Researcher: The surface this nanobody covers, on a metallopeptidase family protein from Eubacteriales, combines an acidic loop with helices bearing methionines and histidines, and tyrosines nearby.

Target sequence: MMPDIDTFTAWTDEACERLPEIFFRDLNLGVVVSEDLKISPDAIDDDLFILGQYERSAMGKAIYIYYGSFMKMYSDYTDNEIKDMIYHVLKHEFTHHMEGLANFRDLEVEDEIQLARYKEMKKNDHK

Starting nanobody: QVQLQESGGGLVQPGGSLRLSCAASGTFFRMDAVGWYRQAPGKERELVASIIPNGKASYAESVEGRFTISRDNVKNTLYLQMNSLKPEDTAMYYCRDFFWDSWGQGTQVTVSS

Backbone model:
């Protein structure tokens, strides 16, 4: 049974709680669950989907998680598999945000960011 | 991050067949959309086949009916079966993981008499 968007949003919130607080520094627009189906510009038949996206704009910085894309991509997957992928997509998109933070933060913040990245990499090595 | 390594290219006559392989290392291969691109001399790289986690595959019109993309999630390997090869299929073939935006180094396919 595929989740509705409210359930998916709750799962996304749960995944965010697992991430280090430093990841959210300067992410003023937050993590936004969109109901959109986001089709990749590389798609042949509109069947290659974007799951998440880090955006920087004049309004600020946000990470979008595309509920519609998840539902099309993982229609045959279990709830736990979808939850795991949400967490992976978030970590991936936060990599782009962390690169931005590294460009104009002081040394103390950089050390915290590098430690957090290292810890997340070790988690991936064990899966 | 995922590392990708293509193999299986070579020289083949028109009408022949080749099977390309792309070995993936890293996490979550079975959760990723993956695909094959090709780049002929003097042309831009083009997507020829893709497959998403639920198993749905898509093909460029120029190869549909002749090429088959598949993957083995146990071996973490992506395949491209290429049949009825034509000289215009001559290109460097690359595999790509769309989630990590990762590319292999490529394998050359040459179709000539």
């Amino acid at each position: 049974m595929m989740p509705d968007i409210d359930t998916f949003t709750a799962w996304t919130d749960e995944a965010c709680e697992r991430l280090p607080e430093i990841f959210f520094r300067d992410l003023n627009l937050g993590v936004v669950v969109s109901e959109d189906l986001k089709i990749s510009p590389d798609a042949i038949d509109d069947d290659l989907f974007i799951l998440g996206q880090y955006e920087r704009s004049a309004m600020g910085k946000a990470i979008y998680i595309y509920y519609g894309s998840f539902m099309k991509m993982y229609s045959d997957y279990t709830d736990n598999e979808i939850k795991d992928m949400i967490y992976h997509v978030l970590k991936h998109e936060f990599t782009h945000h962390m690169e931005g933070l590294a460009n104009f933060r002081d040394l103390e913040v950089e050390d915290e960011i590098q430690l957090a990245r290292y810890k997340e990499m070790k988690k991936n090595d064990h899966k | 991050q995922v590392q990708l390594q293509e193999s299986g290219g070579g020289l083949v006559q028109p009408g022949g067949s080749l099977r390309l392989s792309c070995a993936a290392s890293g996490t979550f291969f079975r959760m990723d959309a993956v695909g094959w691109y090709r780049q002929a001399p003097g042309k831009e790289r083009e997507l020829v086949a893709s497959i998403i986690p639920n198993g749905k595959a898509s093909y460029a019109e120029s190869v549909e009916g002749r090429f088959t993309i598949s993957r083995d999630n146990v071996k973490n390997t992506l395949y491209l079966q290429m049949n009825s090869l034509k000289p215009e299929d001559t290109a460097m073939y690359y595999c790509r993981d769309f989630f990590w935006d990762s590319w292999g180094q490529g394998t050359q396919v040459t179709v000539s008499s």

How does the binder sit there?

Modeller: Numbering sequentially along each chain, CDR1 and CDR2 lie against target Met73, Tyr74 and Tyr77. CDR2 and the framework meet the acidic loop around target Asp42 and Asp47, while CDR3 reaches the helix from target Met85 to His92. All structures and binding outcomes here are computed, not measured. Each trial is compared with the parent sequence, the best design so far.

Researcher: Characterise the binding outcome of F28S, in CDR1.

Modeller: Improved binding is predicted, and the change enters the parent sequence. Phe28 rests against target His88 and Lys127, whereas serine holds no lasting contact. Binder Ile52 gains target Phe49, and binder Trp100 leaves target His92. Removing the ring may let the other loops settle better, though the contacts give no clear explanation.

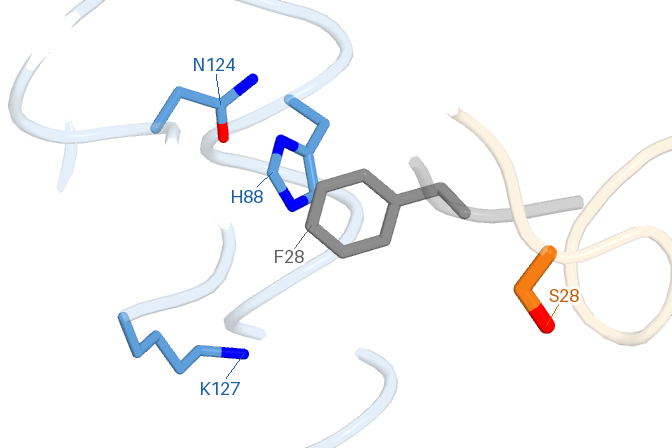
F28S near target His88, Asn124 and Lys127, with the old side chain gray, the new one orange and target residues blue. Throughout, dashed lines are the polar contacts of just the one model drawn; the text follows the consensus of the predictions, so the two can differ.

Researcher: Tag the neighbouring F29L variant: better, worse or tie?

Modeller: A predicted tie, so Phe29 stays. Neither side chain engages the target steadily, which probably makes this hydrophobic swap easy to tolerate. Binder Trp100 regains target His92 without evident benefit.

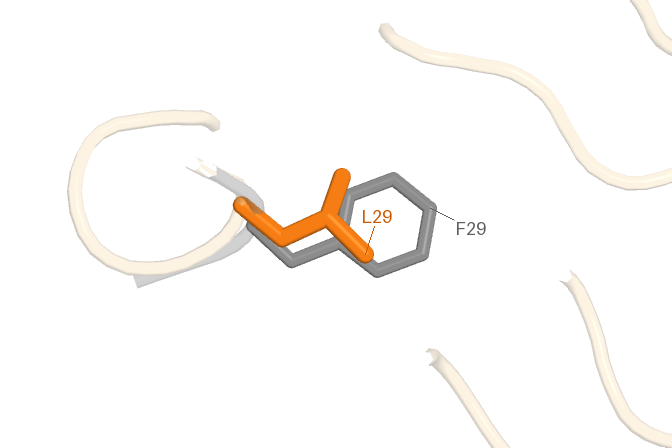
F29L, with no target residue close enough to draw.

Researcher: R30V/I52V, in CDR1 and CDR2: keep or toss?

Modeller: Toss; predicted binding worsens greatly. Arg30 forms a salt bridge with target Glu81 and both packs against and hydrogen-bonds to target Tyr77, and valine retains none of that. Ile52 nestles against target Leu48, Phe49 and Met73, while the shorter valine only grazes Asp47 and Leu48. Either loss could be responsible.

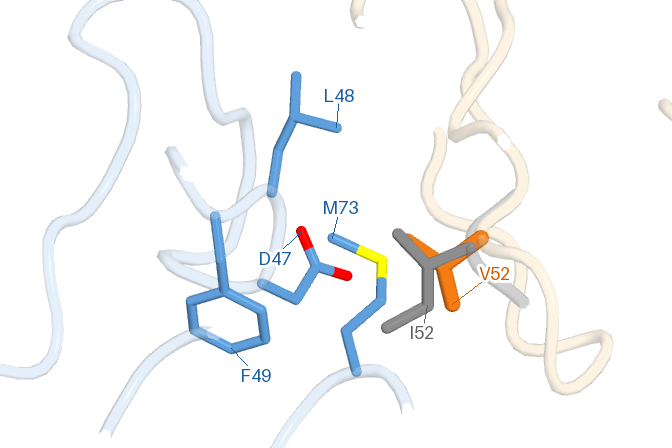
I52V beside target Asp47, Leu48, Phe49 and Met73.

Researcher: Is P53M/S58R, both in CDR2, a gain or a loss?

Modeller: Seemingly a large loss, with no reliable bound arrangement predicted. Pro53 fits against target Met73, Tyr74 and Tyr77, and Ser58 touches target Ile44 and hydrogen-bonds to Asp47. Methionine removes proline's backbone restraint, and arginine may be too bulky despite the nearby negative charge, but their effects cannot be separated.

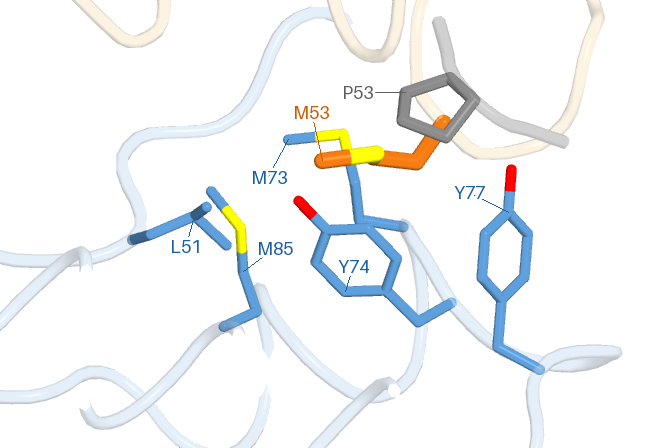
P53M laid onto the earlier design's pose, near target Met73, Tyr74 and Tyr77.

Researcher: True or false: R96E/F99L, in CDR3, strengthens binding.

Modeller: False; modelled binding gets much weaker. Glutamate forfeits Arg96's salt bridge to target Asp42 and brings a like charge toward it. Leucine keeps Phe99's contact with target Met85 and its backbone hydrogen bond to His92, but loses the packing on His88, Val89 and His92. The charge reversal is a plausible cause, though it is not tested alone.

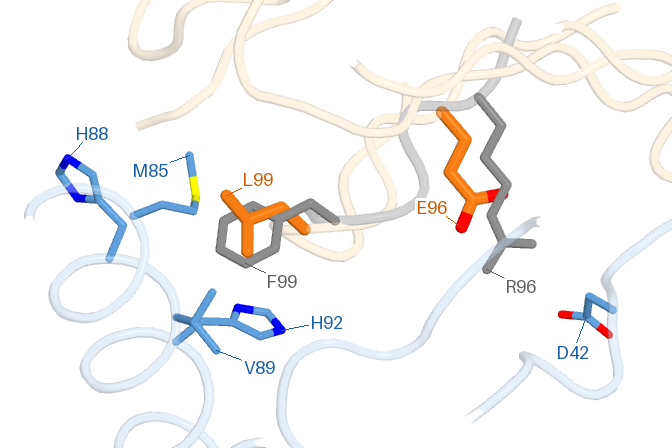
R96E/F99L with target Asp42, Met85, His88, Val89 and His92.

Researcher: How would you characterise A57I, in CDR2?

Modeller: Essentially unchanged binding is predicted, so the parent sequence stands. Alanine and isoleucine both merely brush target Asp47, suggesting the extra bulk finds little to cover. Binder Ser58 picks up target Asp45, with no clear advantage.

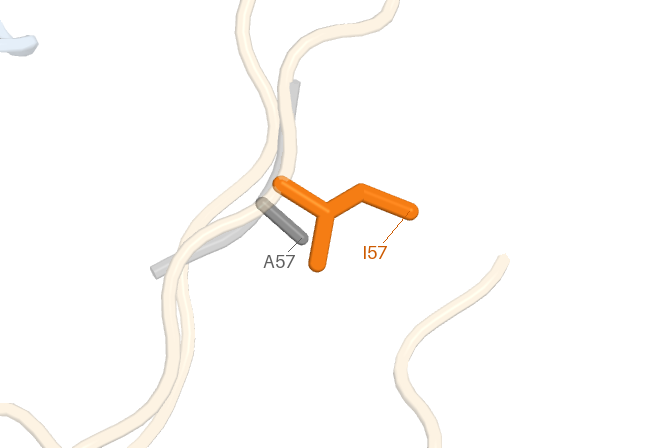
A57I, with no target residue near enough to be shown.

Researcher: Better, worse or tie for R30D/M31L, in CDR1?

Modeller: Far worse in the prediction, which finds no dependable pose. Aspartate puts a negative charge where Arg30 pairs with target Glu81. Met31 lies among target Tyr74, Tyr77, Glu81 and Met85, where branched leucine might fit differently. Repulsion is a reasonable suspect, but both changes may contribute.

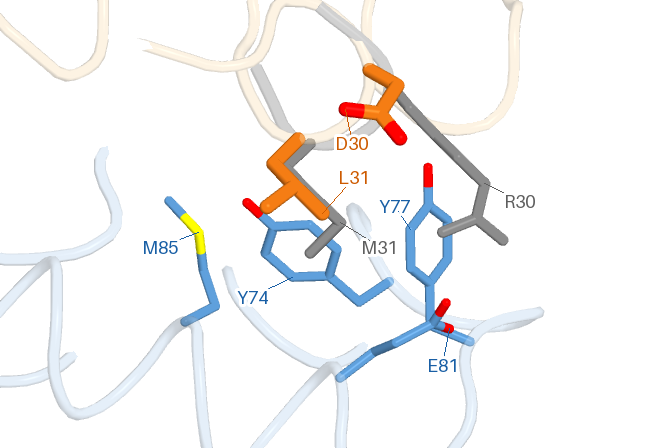
R30D/M31L with target Tyr74, Tyr77, Glu81 and Met85.

Researcher: Keep or toss F98P, in CDR3?

Modeller: Toss; predicted binding falls sharply, and the model cannot place the binder with confidence. Phe98 covers target Leu48. Proline removes that broad hydrophobic face and constrains the backbone, so lost packing, a distorted loop or both could be the reason.

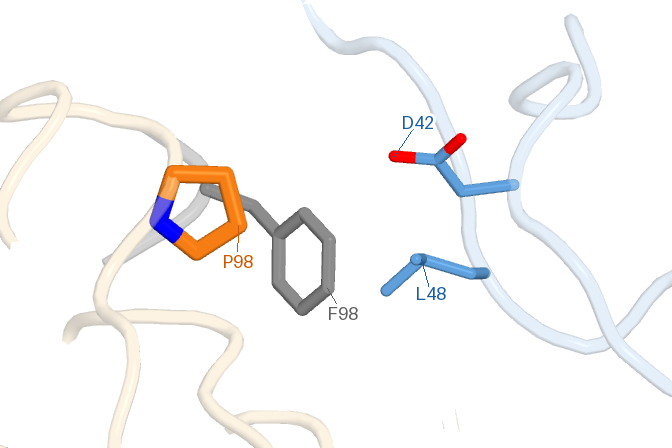
F98P near target Asp42 and Leu48.

Researcher: Does R30N on its own come out as a gain or a loss?

Modeller: A large predicted loss. Asparagine only skims target Tyr77 and has no salt bridge to Glu81. CDR2 also loses contacts with target Asp47, Phe49 and Lys72. This single change suggests that arginine's reach and positive charge matter, consistent with the valine and aspartate variants.

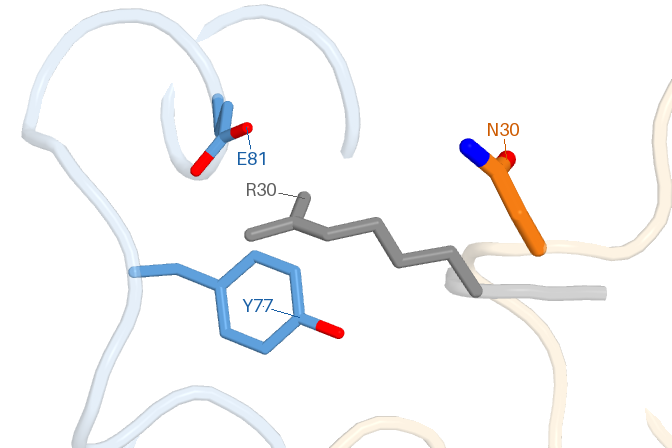
R30N beside target Tyr77 and Glu81.

Researcher: True or false: M31F strengthens binding.

Modeller: False; computed binding is essentially unchanged, and Met31 stays. Phenylalanine keeps the backbone hydrogen bond to target Tyr74 and the packing on Tyr77, Glu81 and Met85, though it no longer packs against Tyr74. The site apparently accepts either large hydrophobic side chain.

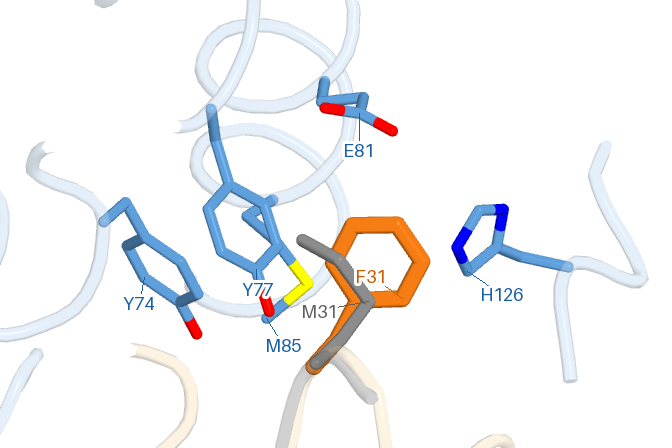
M31F among target Tyr74, Tyr77, Glu81 and Met85.

Researcher: Characterise the outcome of F99P, in CDR3.

Modeller: Predicted binding improves, and Pro99 joins the parent sequence. Of Phe99's contacts with target Met85, His88, Val89 and His92, proline keeps only Met85, but binder Trp100 now lies across all of them. Binder Ser58 gains target Asp45, while binder Arg30 loses target Tyr77 and binder Ile52 loses target Phe49. Proline may shape the loop so that the larger tryptophan ring takes over the helix.

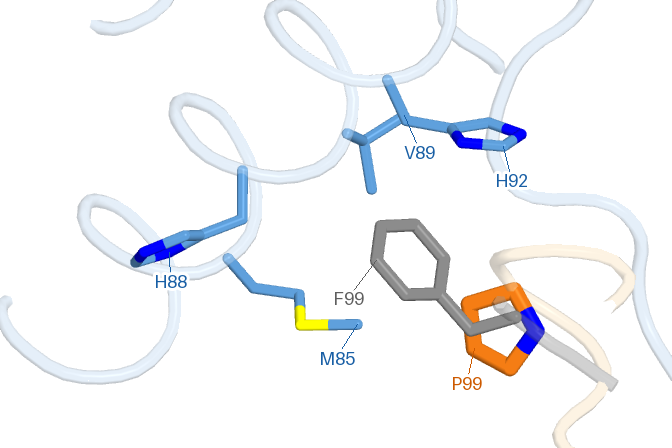
F99P against target Met85, His88, Val89 and His92.

Researcher: Which tag fits G26L/T27G, in CDR1: better, worse or tie?

Modeller: Worse, by prediction. Gly26 and Thr27 only graze target Lys127; leucine then grazes target Asp125, and the new glycine has no steady partner. Binder Arg30 even recovers target Tyr77, so the contacts do not explain the decline. Moving the glycine might disturb the loop's shape.

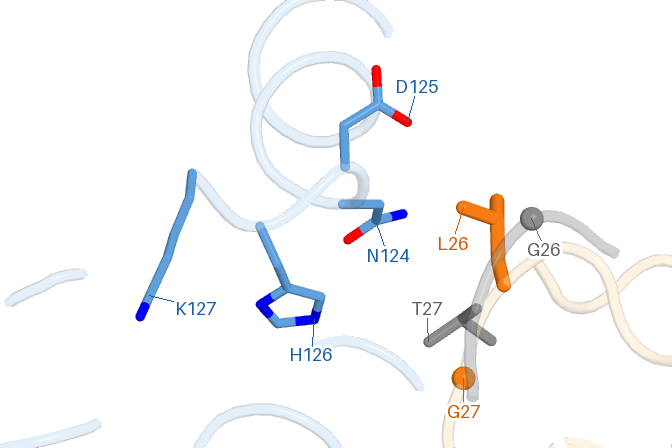
G26L/T27G near target Asn124, Asp125, His126 and Lys127.

Researcher: P99F/W100L: keep or toss?

Modeller: Toss; modelled binding worsens. Phe99 reclaims the target helix from Met85 to His92, but Leu100 scarcely reaches His92, and binder Ser58 loses target Asp45. This fits the idea that proline with tryptophan serves the helix better, although reverting position 99 may itself account for the drop.

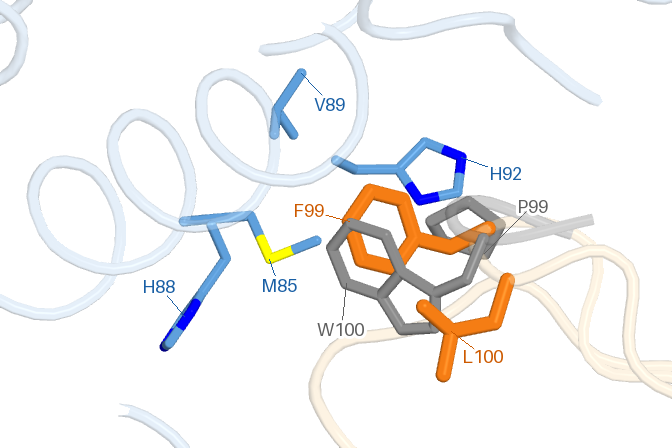
P99F/W100L with target Met85, His88, Val89 and His92.

Researcher: Is W100E a gain or a loss?

Modeller: Seemingly a loss in predicted binding. Glutamate touches and hydrogen-bonds to target His88, but gives up tryptophan's coverage of Met85, Val89 and His92. Binder Pro99 adds a backbone hydrogen bond to target His92. These polar gains apparently cannot replace a broad ring on a partly hydrophobic surface.

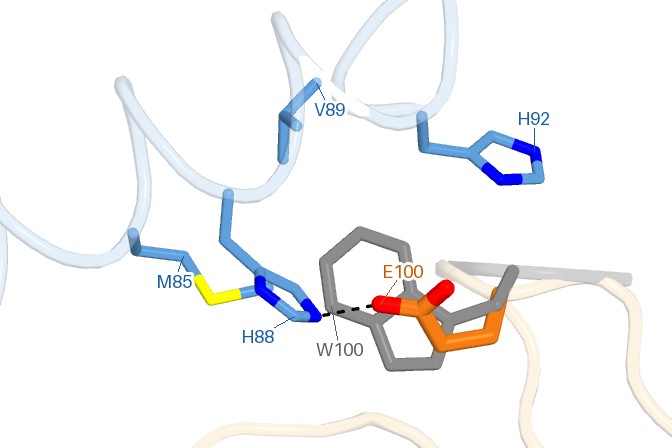
W100E beside target Met85, His88, Val89 and His92.

Researcher: True or false: G26N/F98I strengthens binding.

Modeller: False; it is predicted to be much weaker. Asparagine loses Gly26's faint contact with target Lys127. Isoleucine still meets target Leu48, as Phe98 does, but binder Pro99 comes away from target Met85. The aromatic ring may help position CDR3, in keeping with F98P, though losing the glycine could also matter.

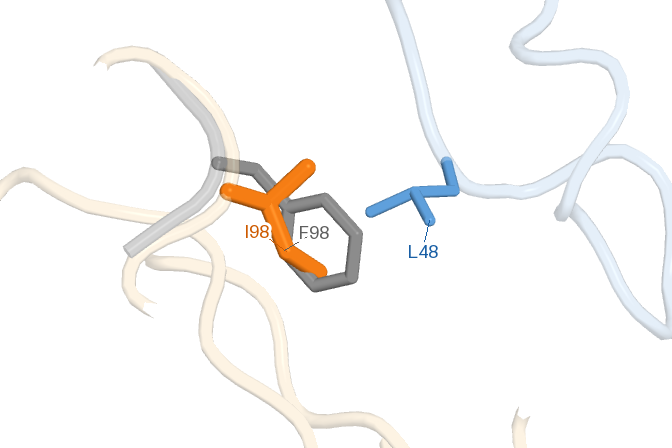
F98I next to target Leu48.

Researcher: What is the binding outcome of A33G, in CDR1?

Modeller: Severely impaired binding is predicted, with no trustworthy pose. Ala33 has only glancing contact with target Leu48 and Met73, which hardly explains so large an effect. Its methyl group may support local packing, or glycine may loosen the backbone.

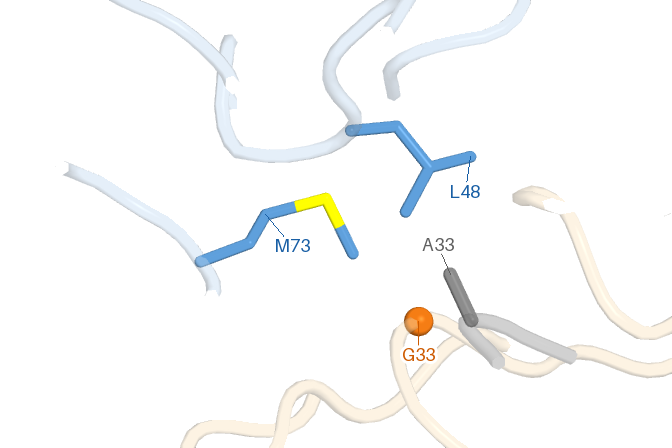
A33G near target Leu48 and Met73.

Researcher: Tag K56T/A57I, in CDR2: better, worse or tie?

Modeller: Better in the prediction, and both changes are carried forward. Lys56 forms salt bridges with target Asp45 and Asp47, whereas threonine simply packs against Asp47, which Ile57 lightly touches. Binder Arg30 recovers target Tyr77, and binder Ile52 trades target Met73 for Phe49. These β-branched residues may seat the loop better. A57I alone ties on an earlier parent sequence, but threonine is never tested alone, so the credit stays with the pair.

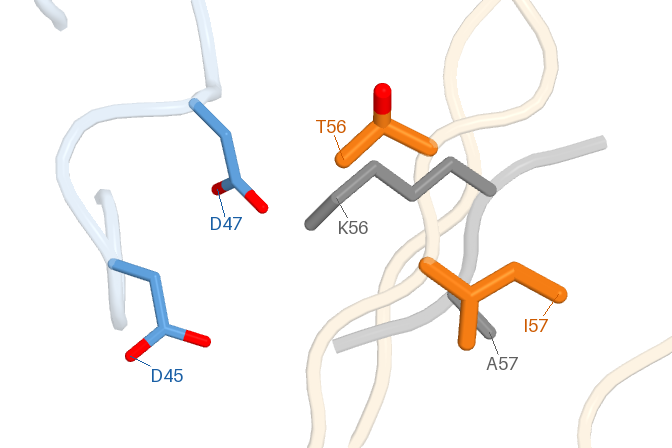
K56T/A57I beside target Asp45 and Asp47.

Researcher: Which design is best overall?

Modeller: The one carrying F28S/K56T/A57I/F99P. Its predicted binding is far better than that of the start, and its modelled interface is confident.

Final sequence: QVQLQESGGGLVQPGGSLRLSCAASGTSFRMDAVGWYRQAPGKERELVASIIPNGTISYAESVEGRFTISRDNVKNTLYLQMNSLKPEDTAMYYCRDFPWDSWGQGTQVTVSS

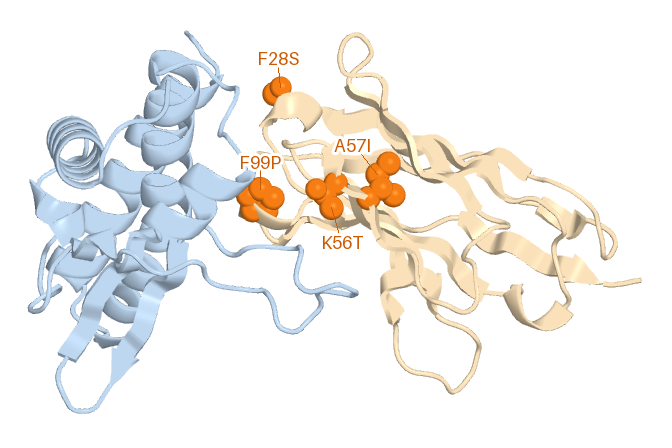
The whole final complex, with the target pale blue, the binder pale orange and side chains that differ from the start as orange spheres.

Researcher: What does this target want from a binder?

Modeller: The predictions favor arginine at binder position 30, reaching target Glu81 and Tyr77, and methionine or phenylalanine at 31 against the neighbouring surface. On the helix from target Met85 to His92, they favor binder Pro99 followed by the broad ring of Trp100. They also favor keeping binder Phe98 over target Leu48, Ala33 despite its light contact, and a small serine over phenylalanine at 28.

With less direct support, since they change only in pairs, the predictions favor binder Arg96 opposite target Asp42, hydrophobic Ile52 near target Phe49, Pro53 against the target's tyrosines, and small, polar Ser58 at the acidic loop. That loop does not need a positive partner everywhere, as binder Thr56 with Ile57 outperforms the lysine-bearing parent sequence.

The predictions argue against acidic residues facing target Asp42 or Glu81, shorter side chains at binder position 30, glycine at 33, and giving up the aromatic rings at 98 and 100.